Target, a DUF1858 domain-containing protein from the FCB group of bacteria: MKKLITPDILIEDLVREFPELVGPLKDEGIVCLACGEPVWGTLGAQAEEKGITEIDDLVARMNTFLSATELTEN

Starting design, an 80-residue minibinder: SMSKRFLIKAIKALIAAIEKGKLPPDKIEQIVKLIMYYLEKLGLDESFKERFQKIIEENEGDKEKLLEELRKFKEEVENQ

This is the structural model for those sequences.
């Protein structure tokens, strides 16, 4: 069963376990891959570095997407 | 792009949720808000956001019409 993400997820784990979020996160200003390699640190740390003040809203959007796509049968 | 596929999957999920009637209204509203956010974020013509919003508002009591309009809207997004 696929689960939710939190701000504490490592980008490396995010890219591995939730590759479908890499594109949407890039649109939000969070780069998960640099030169083909996962960026170091957690999602929350990257959001803070990029000046994103509403990390909980961002996480909620990603988790809404993950839950919604289960309805269409992966 | 990958973000466009993300949006299309969200629209498909909304259609499925309405068809099956298995999600509570607050969960459906979360999916609607997600779609609205990405319609604006992806830089699609602002009319897409307005049309999506009108589809939801104007067809609130008519499940069949709502589904028909959402399917048409999804096709239009796919063709962008």
């Amino acid at each position: 069963m696929k689960k939710l993400i939190t701000p504490d997820i490592l980008i490396e784990d995010l890219v591995r376990e939730f590759p479908e979020l890499v594109g949407p996160l890039k649109d939000e200003g969070i780069v998960c891959l640099a030169c083909g390699e996962p960026v170091w640190g957690t999602l929350g740390a990257q959001a803070e570095e990029k000046g994103i003040t509403e990390i909980d809203d961002l996480v909620a959007r990603m988790n809404t997407f993950l839950s919604a796509t289960e309805l269409t049968e992966n | 792009s990958m973000s466009k596929r993300f949006l299309i999957k969200a629209i498909k999920a909304l259609i499925a949720a309405i068809e099956k009637g298995k999600l509570p209204p607050d969960k459906i509203e979360q999916i609607v808000k997600l779609i609205m956010y990405y319609l604006e974020k992806l830089g699609l013509d602002e009319s897409f956001k307005e049309r999506f919003q009108k589809i939801i508002e104007e067809n609130e009591g008519d499940k069949e019409k709502l589904l028909e309009e959402l399917r048409k809207f999804k096709e239009e997004v796919e063709n962008q």

The site is largely helical, with target G23, P24, D27 and E28 on one stretch and R61 through T72 on another. From the binder's helix 1, S3 hydrogen-bonds to target D27, while F6, K9 and A13 lie against the site. Loop residue L23 meets target L71, and helix 2 contributes I31, L34, Y37 and K41.

All structures here, and all verdicts on whether binding rises, falls or holds, are computed rather than measured. Each variant is made from, and compared with, the best design so far, called the template. Mutations always refer to the binder.

## Variant 1: A13R/L34F

A13 in helix 1 rests on target A68, and L34 in helix 2 sits against target R61, T64 and F65. After A13R/L34F, does the binder bind more or less avidly?

Result: Less avidly, according to the prediction. No reliable binding arrangement emerges. Either larger side chain could crowd the target helix, but their effects cannot be separated here.

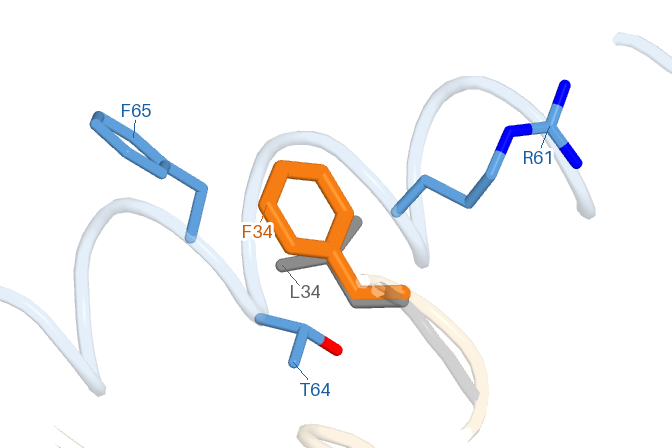
L34F beside target R61, T64 and F65, with the variant laid onto the template's pose, the old side chain gray, the new one orange and target residues blue. In every panel, a dashed line is a polar contact in that particular model; the text counts only contacts that most of the models share.

## Variant 2: K27L

K27, in helix 2, makes no lasting contact with the target. How does K27L look for binding?

Result: Promising: predicted binding improves, and K27L enters the template. L27 lies against target S67, while binder F6 gains contact with target D27 and binder I31 leaves target A68. A medium-sized nonpolar side chain may settle here more easily than a charged one.

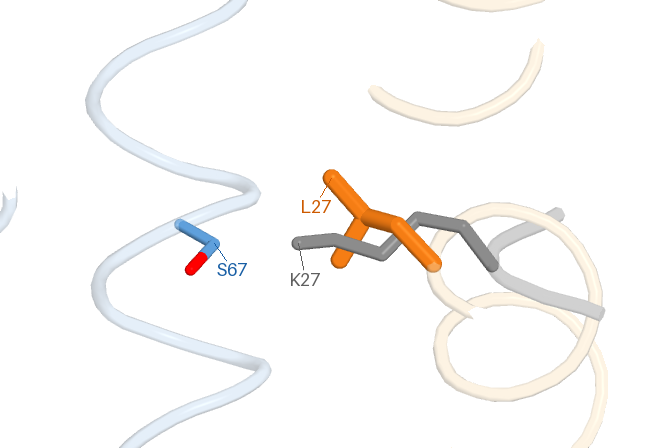
K27L beside target S67.

## Variant 3: K12A

K12, in helix 1, only grazes target T72. What does K12A do to binding?

Result: It weakens predicted binding. A12 has no steady partner, and binder F6 loses target G23 and D27. Gains elsewhere do not compensate: binder L27 meets target L71, I31 regains target A68, and Y37 hydrogen-bonds to target R61. Lysine's length or charge may help seat helix 1.

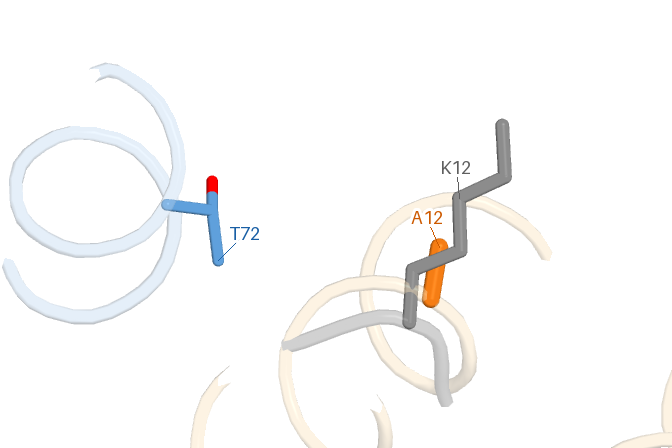
K12A beside target T72.

## Variant 4: A16E/Y37E

A16 in helix 1 brushes target L71. Y37 in helix 2 hydrogen-bonds to target E28 and leans on both E28 and R61. Does A16E/Y37E damage the interface?

Result: Yes, binding is expected to suffer badly, and the binder cannot be placed with confidence. Glutamate at 37 would give up the ring's packing and could repel target E28, although A16E may share the blame.

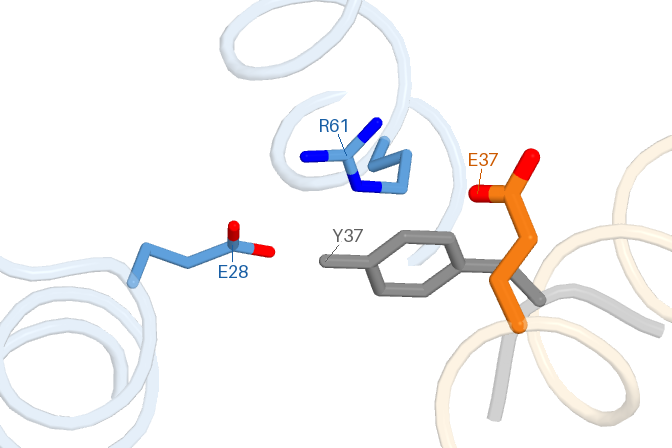
Y37E beside target E28 and R61.

## Variant 5: F6E

F6, in helix 1, nestles among target G23, P24, D27 and F65. After F6E, is binding more or less avid?

Result: Far less avid, the prediction suggests, with no dependable pose. A carboxylate is probably a poor substitute for a ring against the target's nonpolar P24 and F65, especially with acidic D27 alongside.

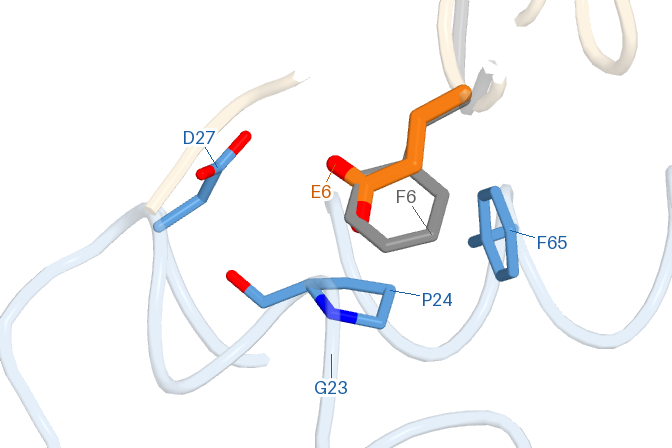
F6E beside target G23, P24, D27 and F65, with the variant laid onto the template's pose.

## Variant 6: L27Y

L27, in helix 2, touches target S67. How does L27Y look for binding?

Result: Very poor; modelled binding deteriorates sharply, and the binder's position becomes uncertain. Tyrosine's larger, rigid ring may not fit where leucine does, though there are no trustworthy contacts to confirm this.

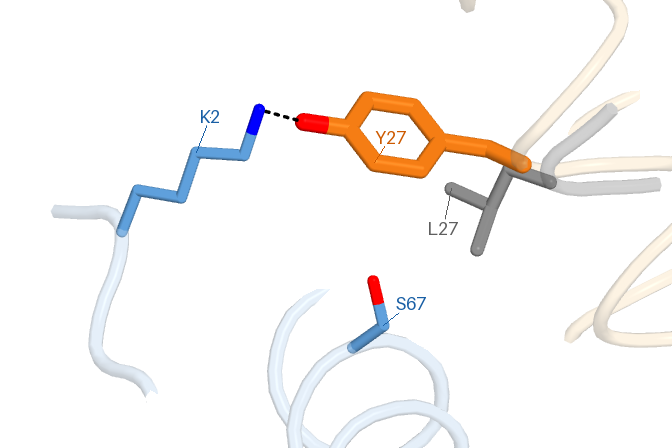
L27Y with target K2 and S67.

## Variant 7: L34Q

L34, in helix 2, fits against target R61, T64 and F65. What does L34Q do to binding?

Result: It greatly weakens computed binding, leaving no convincing complex. Glutamine is close to leucine in size, so polarity is the likely problem: burying an amide costs it hydrogen bonds to water that this patch may not replace.

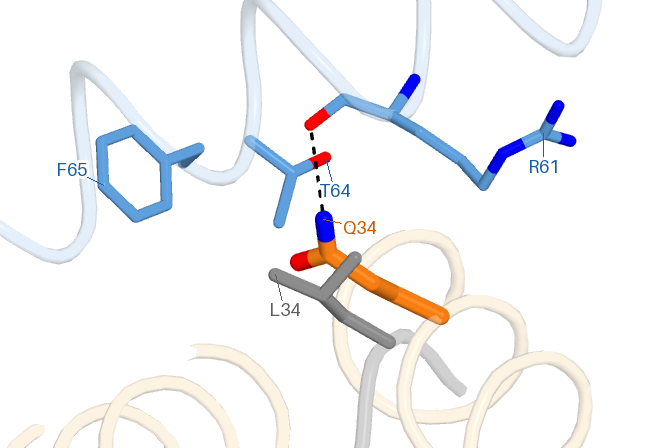
L34Q beside target R61, T64 and F65.

## Variant 8: F6L/Q30Y

F6 in helix 1 contacts target G23, P24, D27 and F65, while Q30 in helix 2 rests on target T64. Would you expect F6L/Q30Y to damage the interface?

Result: Yes, predicted binding suffers heavily, and no clear pose is found. Leucine may cover too little of the surface the ring occupied, or tyrosine may crowd target T64. Neither mutation is tested alone.

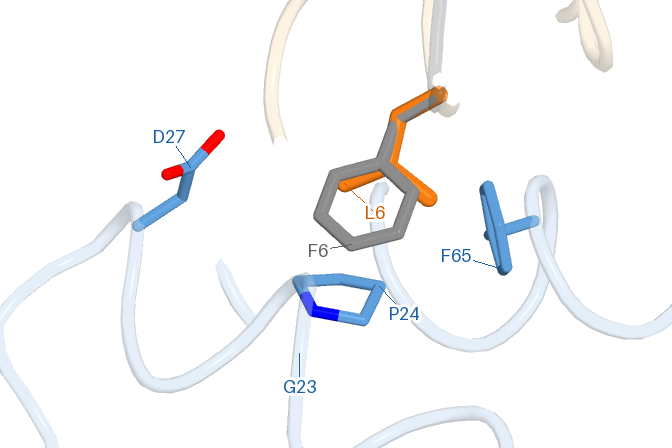
F6L beside target G23, P24, D27 and F65, with the variant laid onto the template's pose.

## Variant 9: K41N

K41, in helix 2, lies against target D27 and hydrogen-bonds to its backbone. After K41N, does the binder bind more or less avidly?

Result: Apparently neither; predicted binding looks about the same, and the template keeps K41. N41 has no steady target contact, and binder L27 loses target S67. Asparagine is probably too short to reach, and the lost contacts seem to contribute little.

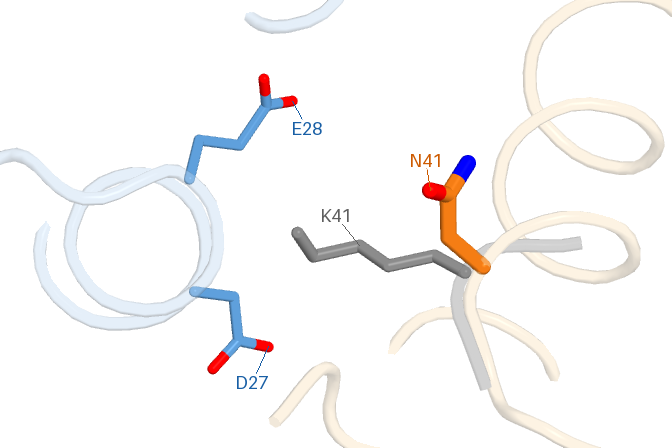
K41N beside target D27 and E28.

## Variant 10: A17T

A17, in helix 1, makes only glancing contact with target L71. How does A17T look for binding?

Result: Very poor; computed binding falls steeply, with no reliable placement. So light a contact does not explain the loss. Threonine branches close to the backbone and may disturb the helix or its packing within the binder.

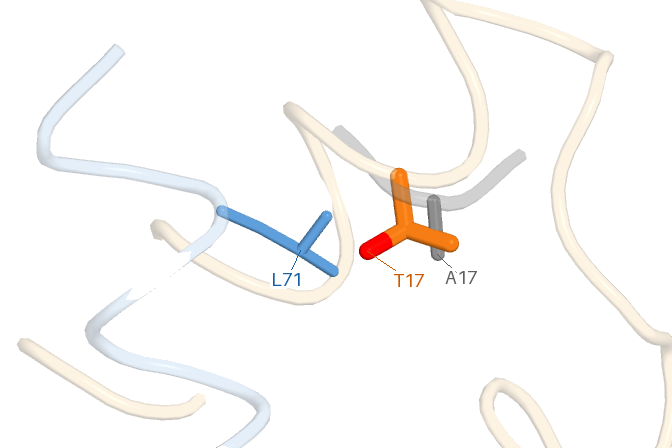
A17T beside target L71.

## Variant 11: A16K

A16, in helix 1, scarcely reaches target L71. What does A16K do to binding?

Result: It strengthens predicted binding, and A16K joins K27L in the template. K16 now rests on target L71, probably laying the nonpolar part of its side chain along the leucine while its charge stays in water. Binder L27 loses target S67, again suggesting that this contact is dispensable.

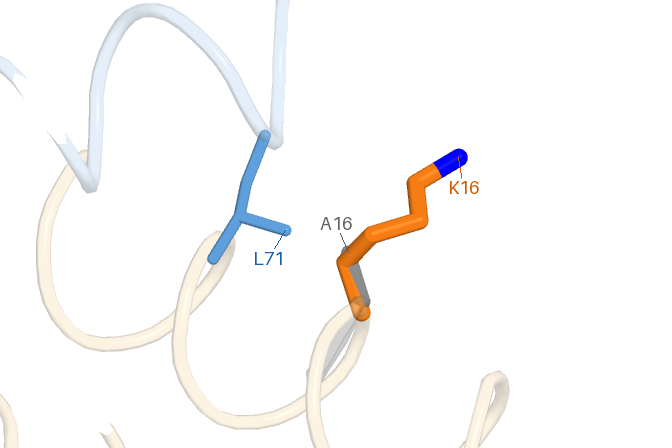
A16K beside target L71.

## Variant 12: F6E/Y37D

F6 in helix 1 covers target G23, P24, D27 and F65. Y37 in helix 2 lies against target E28 and R61, hydrogen-bonding to the former. Does F6E/Y37D harm the interface?

Result: Yes, modelled binding suffers severely. The binder adopts a different pose, in which E6 contacts target R16 and forms a salt bridge with it, while D37 has no steady partner. One new ion pair apparently cannot replace two well-seated rings.

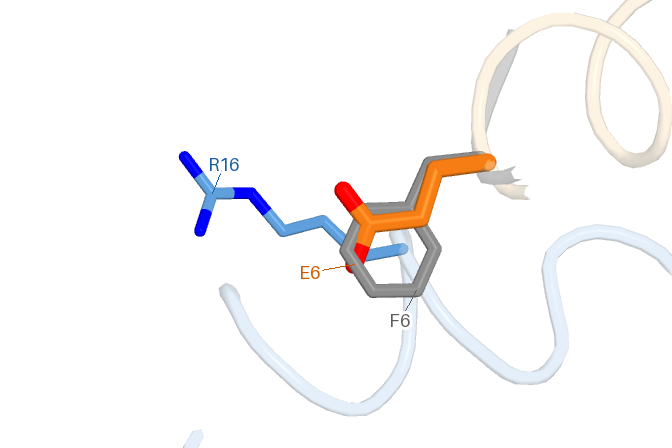
F6E beside target R16, with the template laid onto the variant's pose.

## Variant 13: Q30H/K41Y

In helix 2, Q30 touches target T64, and K41 contacts target D27 and hydrogen-bonds to its backbone. After Q30H/K41Y, is binding more or less avid?

Result: Much less avid, by prediction, and no credible pose remains. Since K41N was tolerated, losing lysine's hydrogen bond is an unlikely explanation. A rigid ring may fit badly at either position, or both.

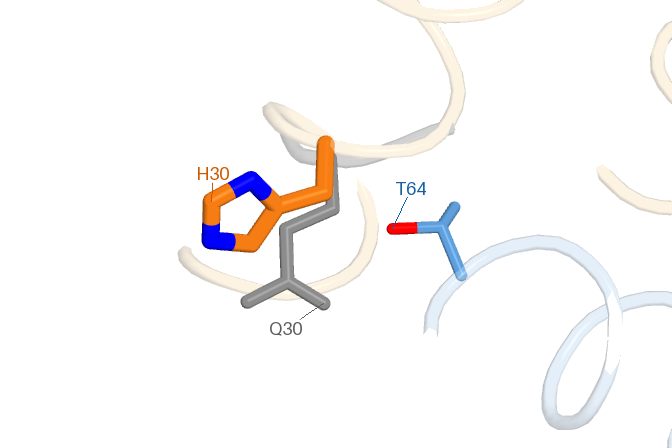
Q30H beside target T64, with the variant laid onto the template's pose.

## Variant 14: A13R

A13, in helix 1, sits against target A68. How does A13R on its own look for binding?

Result: Very poor; predicted binding drops sharply, and the complex is no longer well defined. An alanine facing an alanine suggests closely spaced helices with little room for arginine. This mutation could account for the loss in variant 1, leaving the effect of L34F unknown.

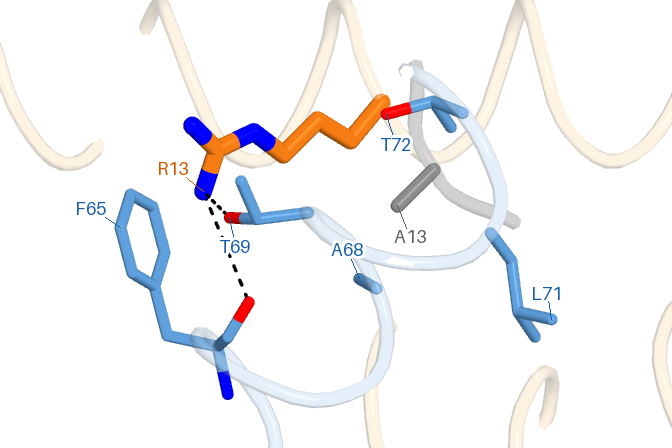
A13R with target F65, A68, T69, L71 and T72.

## Variant 15: F6Y/A13G

In helix 1, F6 contacts target G23, P24, D27 and F65, and A13 meets target A68. What does F6Y/A13G do to binding?

Result: It strengthens computed binding, and both mutations enter the template. Y6 keeps the same partners, G13 skims target A68, L71 and T72, and binder I31 gains contact with target T64 and A68. Tyrosine preserves the aromatic ring, and glycine may let the helices draw closer, but neither can be credited alone.

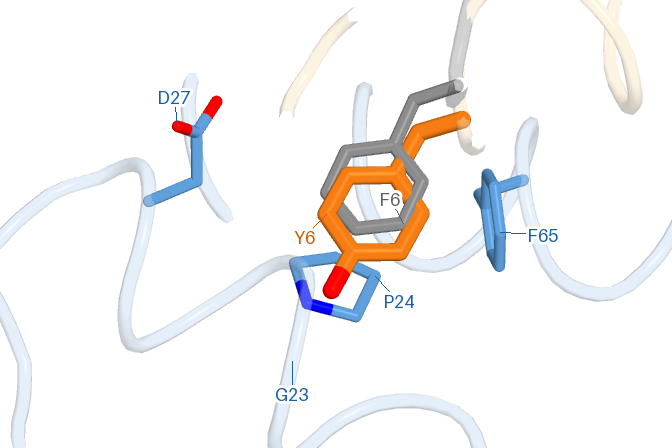
F6Y beside target G23, P24, D27 and F65.

## Variant 16: Y37R

Y37, in helix 2, hydrogen-bonds to target E28 and presses against E28 and R61. Can you tell whether Y37R damages the interface?

Result: Yes, binding is predicted to suffer greatly. R37 forms a salt bridge with target E28, and binder Y38 gains contact with target F65. However, R37 also lies against target R61, bringing like charges together. That repulsion and the loss of the ring probably outweigh the gains.

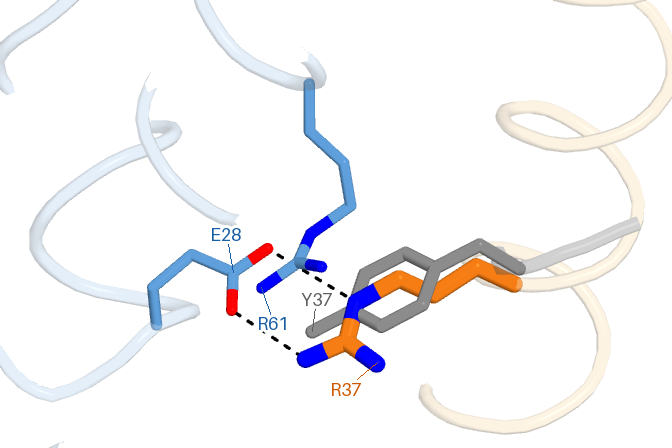
Y37R beside target E28 and R61.

## Variant 17: K12R

K12, in helix 1, lightly touches target T72. After K12R, does the binder bind more or less avidly?

Result: Seemingly neither; modelled binding is essentially unchanged, and K12 stays. R12 makes fuller contact with target T72, to no clear benefit. Together with K12A, this suggests that either long, positive side chain serves here.

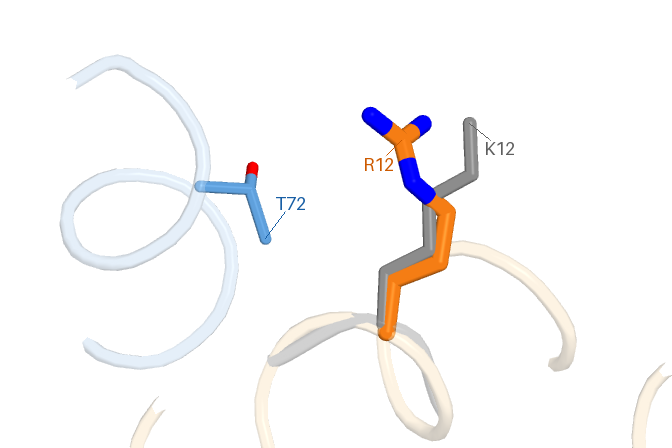
K12R beside target T72.

## Variant 18: L34Q

L34, in helix 2, still contacts target R61, T64 and F65 in a template that has since gained F6Y/A13G/A16K. How does L34Q look for binding in this setting?

Result: Very poor again; predicted binding deteriorates steeply, with no trustworthy pose. The same outcome in two templates supports the inference that this patch needs a nonpolar side chain.

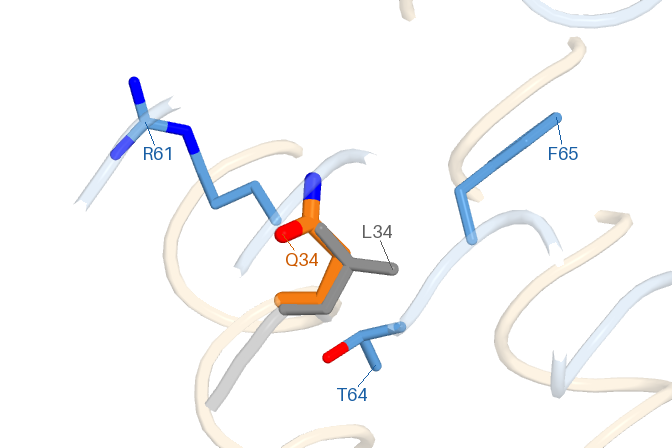
L34Q beside target R61, T64 and F65, with the variant laid onto the template's pose.

## Variant 19: K16R

K16, in helix 1, lies along target L71. What does K16R do to binding?

Result: Nothing notable; computed binding holds steady, and the template keeps K16. The binder's R16 retains target L71 and also reaches T72. Both side chains seem long enough to cover the leucine, and the extra contact adds little.

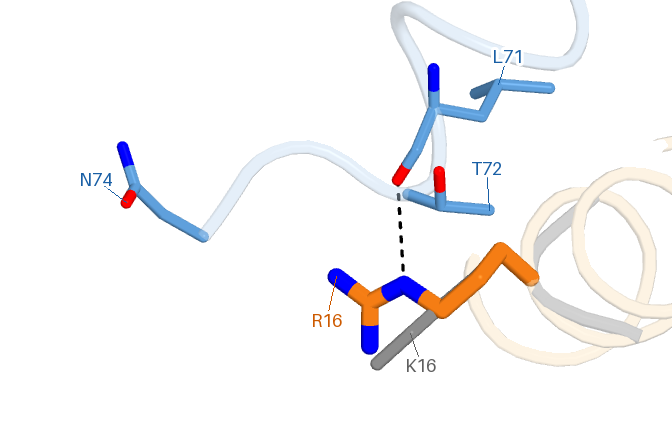
K16R with target L71, T72 and N74.

## The best design and what the target wants

The best design is variant 15, which carries F6Y/A13G/A16K/K27L. It is predicted to bind far better than the starting design, with a confidently modelled interface.

Its sequence: SMSKRYLIKAIKGLIKAIEKGKLPPDLIEQIVKLIMYYLEKLGLDESFKERFQKIIEENEGDKEKLLEELRKFKEEVENQ

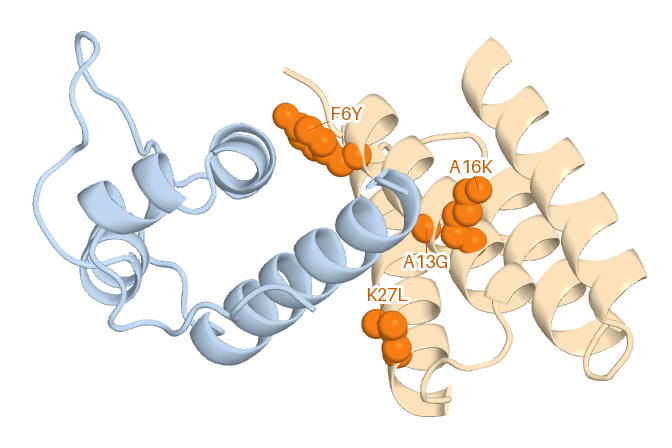
The whole final complex, with the target pale blue, the binder pale orange and the side chains that differ from the start as orange spheres.

The predictions favor an interface built on binder positions 6, 34 and 37. Position 6 suits an aromatic ring, phenylalanine or tyrosine, spanning target G23, P24, D27 and F65. Position 34 suits nonpolar leucine against target R61, T64 and F65. Position 37 suits tyrosine, which can lie against the target's oppositely charged E28 and R61 and offer a hydrogen bond without repelling either.

Around these anchors, the predictions favor small residues where the chains appear close: alanine at 13, or glycine when paired with Y6, and alanine at 17. They favor lysine or arginine at 12 and 16, near target T72 and L71, and leucine over lysine or tyrosine at 27. Position 41 tolerates asparagine despite losing its hydrogen bond.

The changes to avoid are an acid at 6, a charge of either sign at 37, a polar amide at 34, and added bulk at 13, 17 or 27. Rings at 30 or 41 are also suspect, though they were tried only alongside other mutations. In these models, a new salt bridge does not make up for a lost aromatic anchor.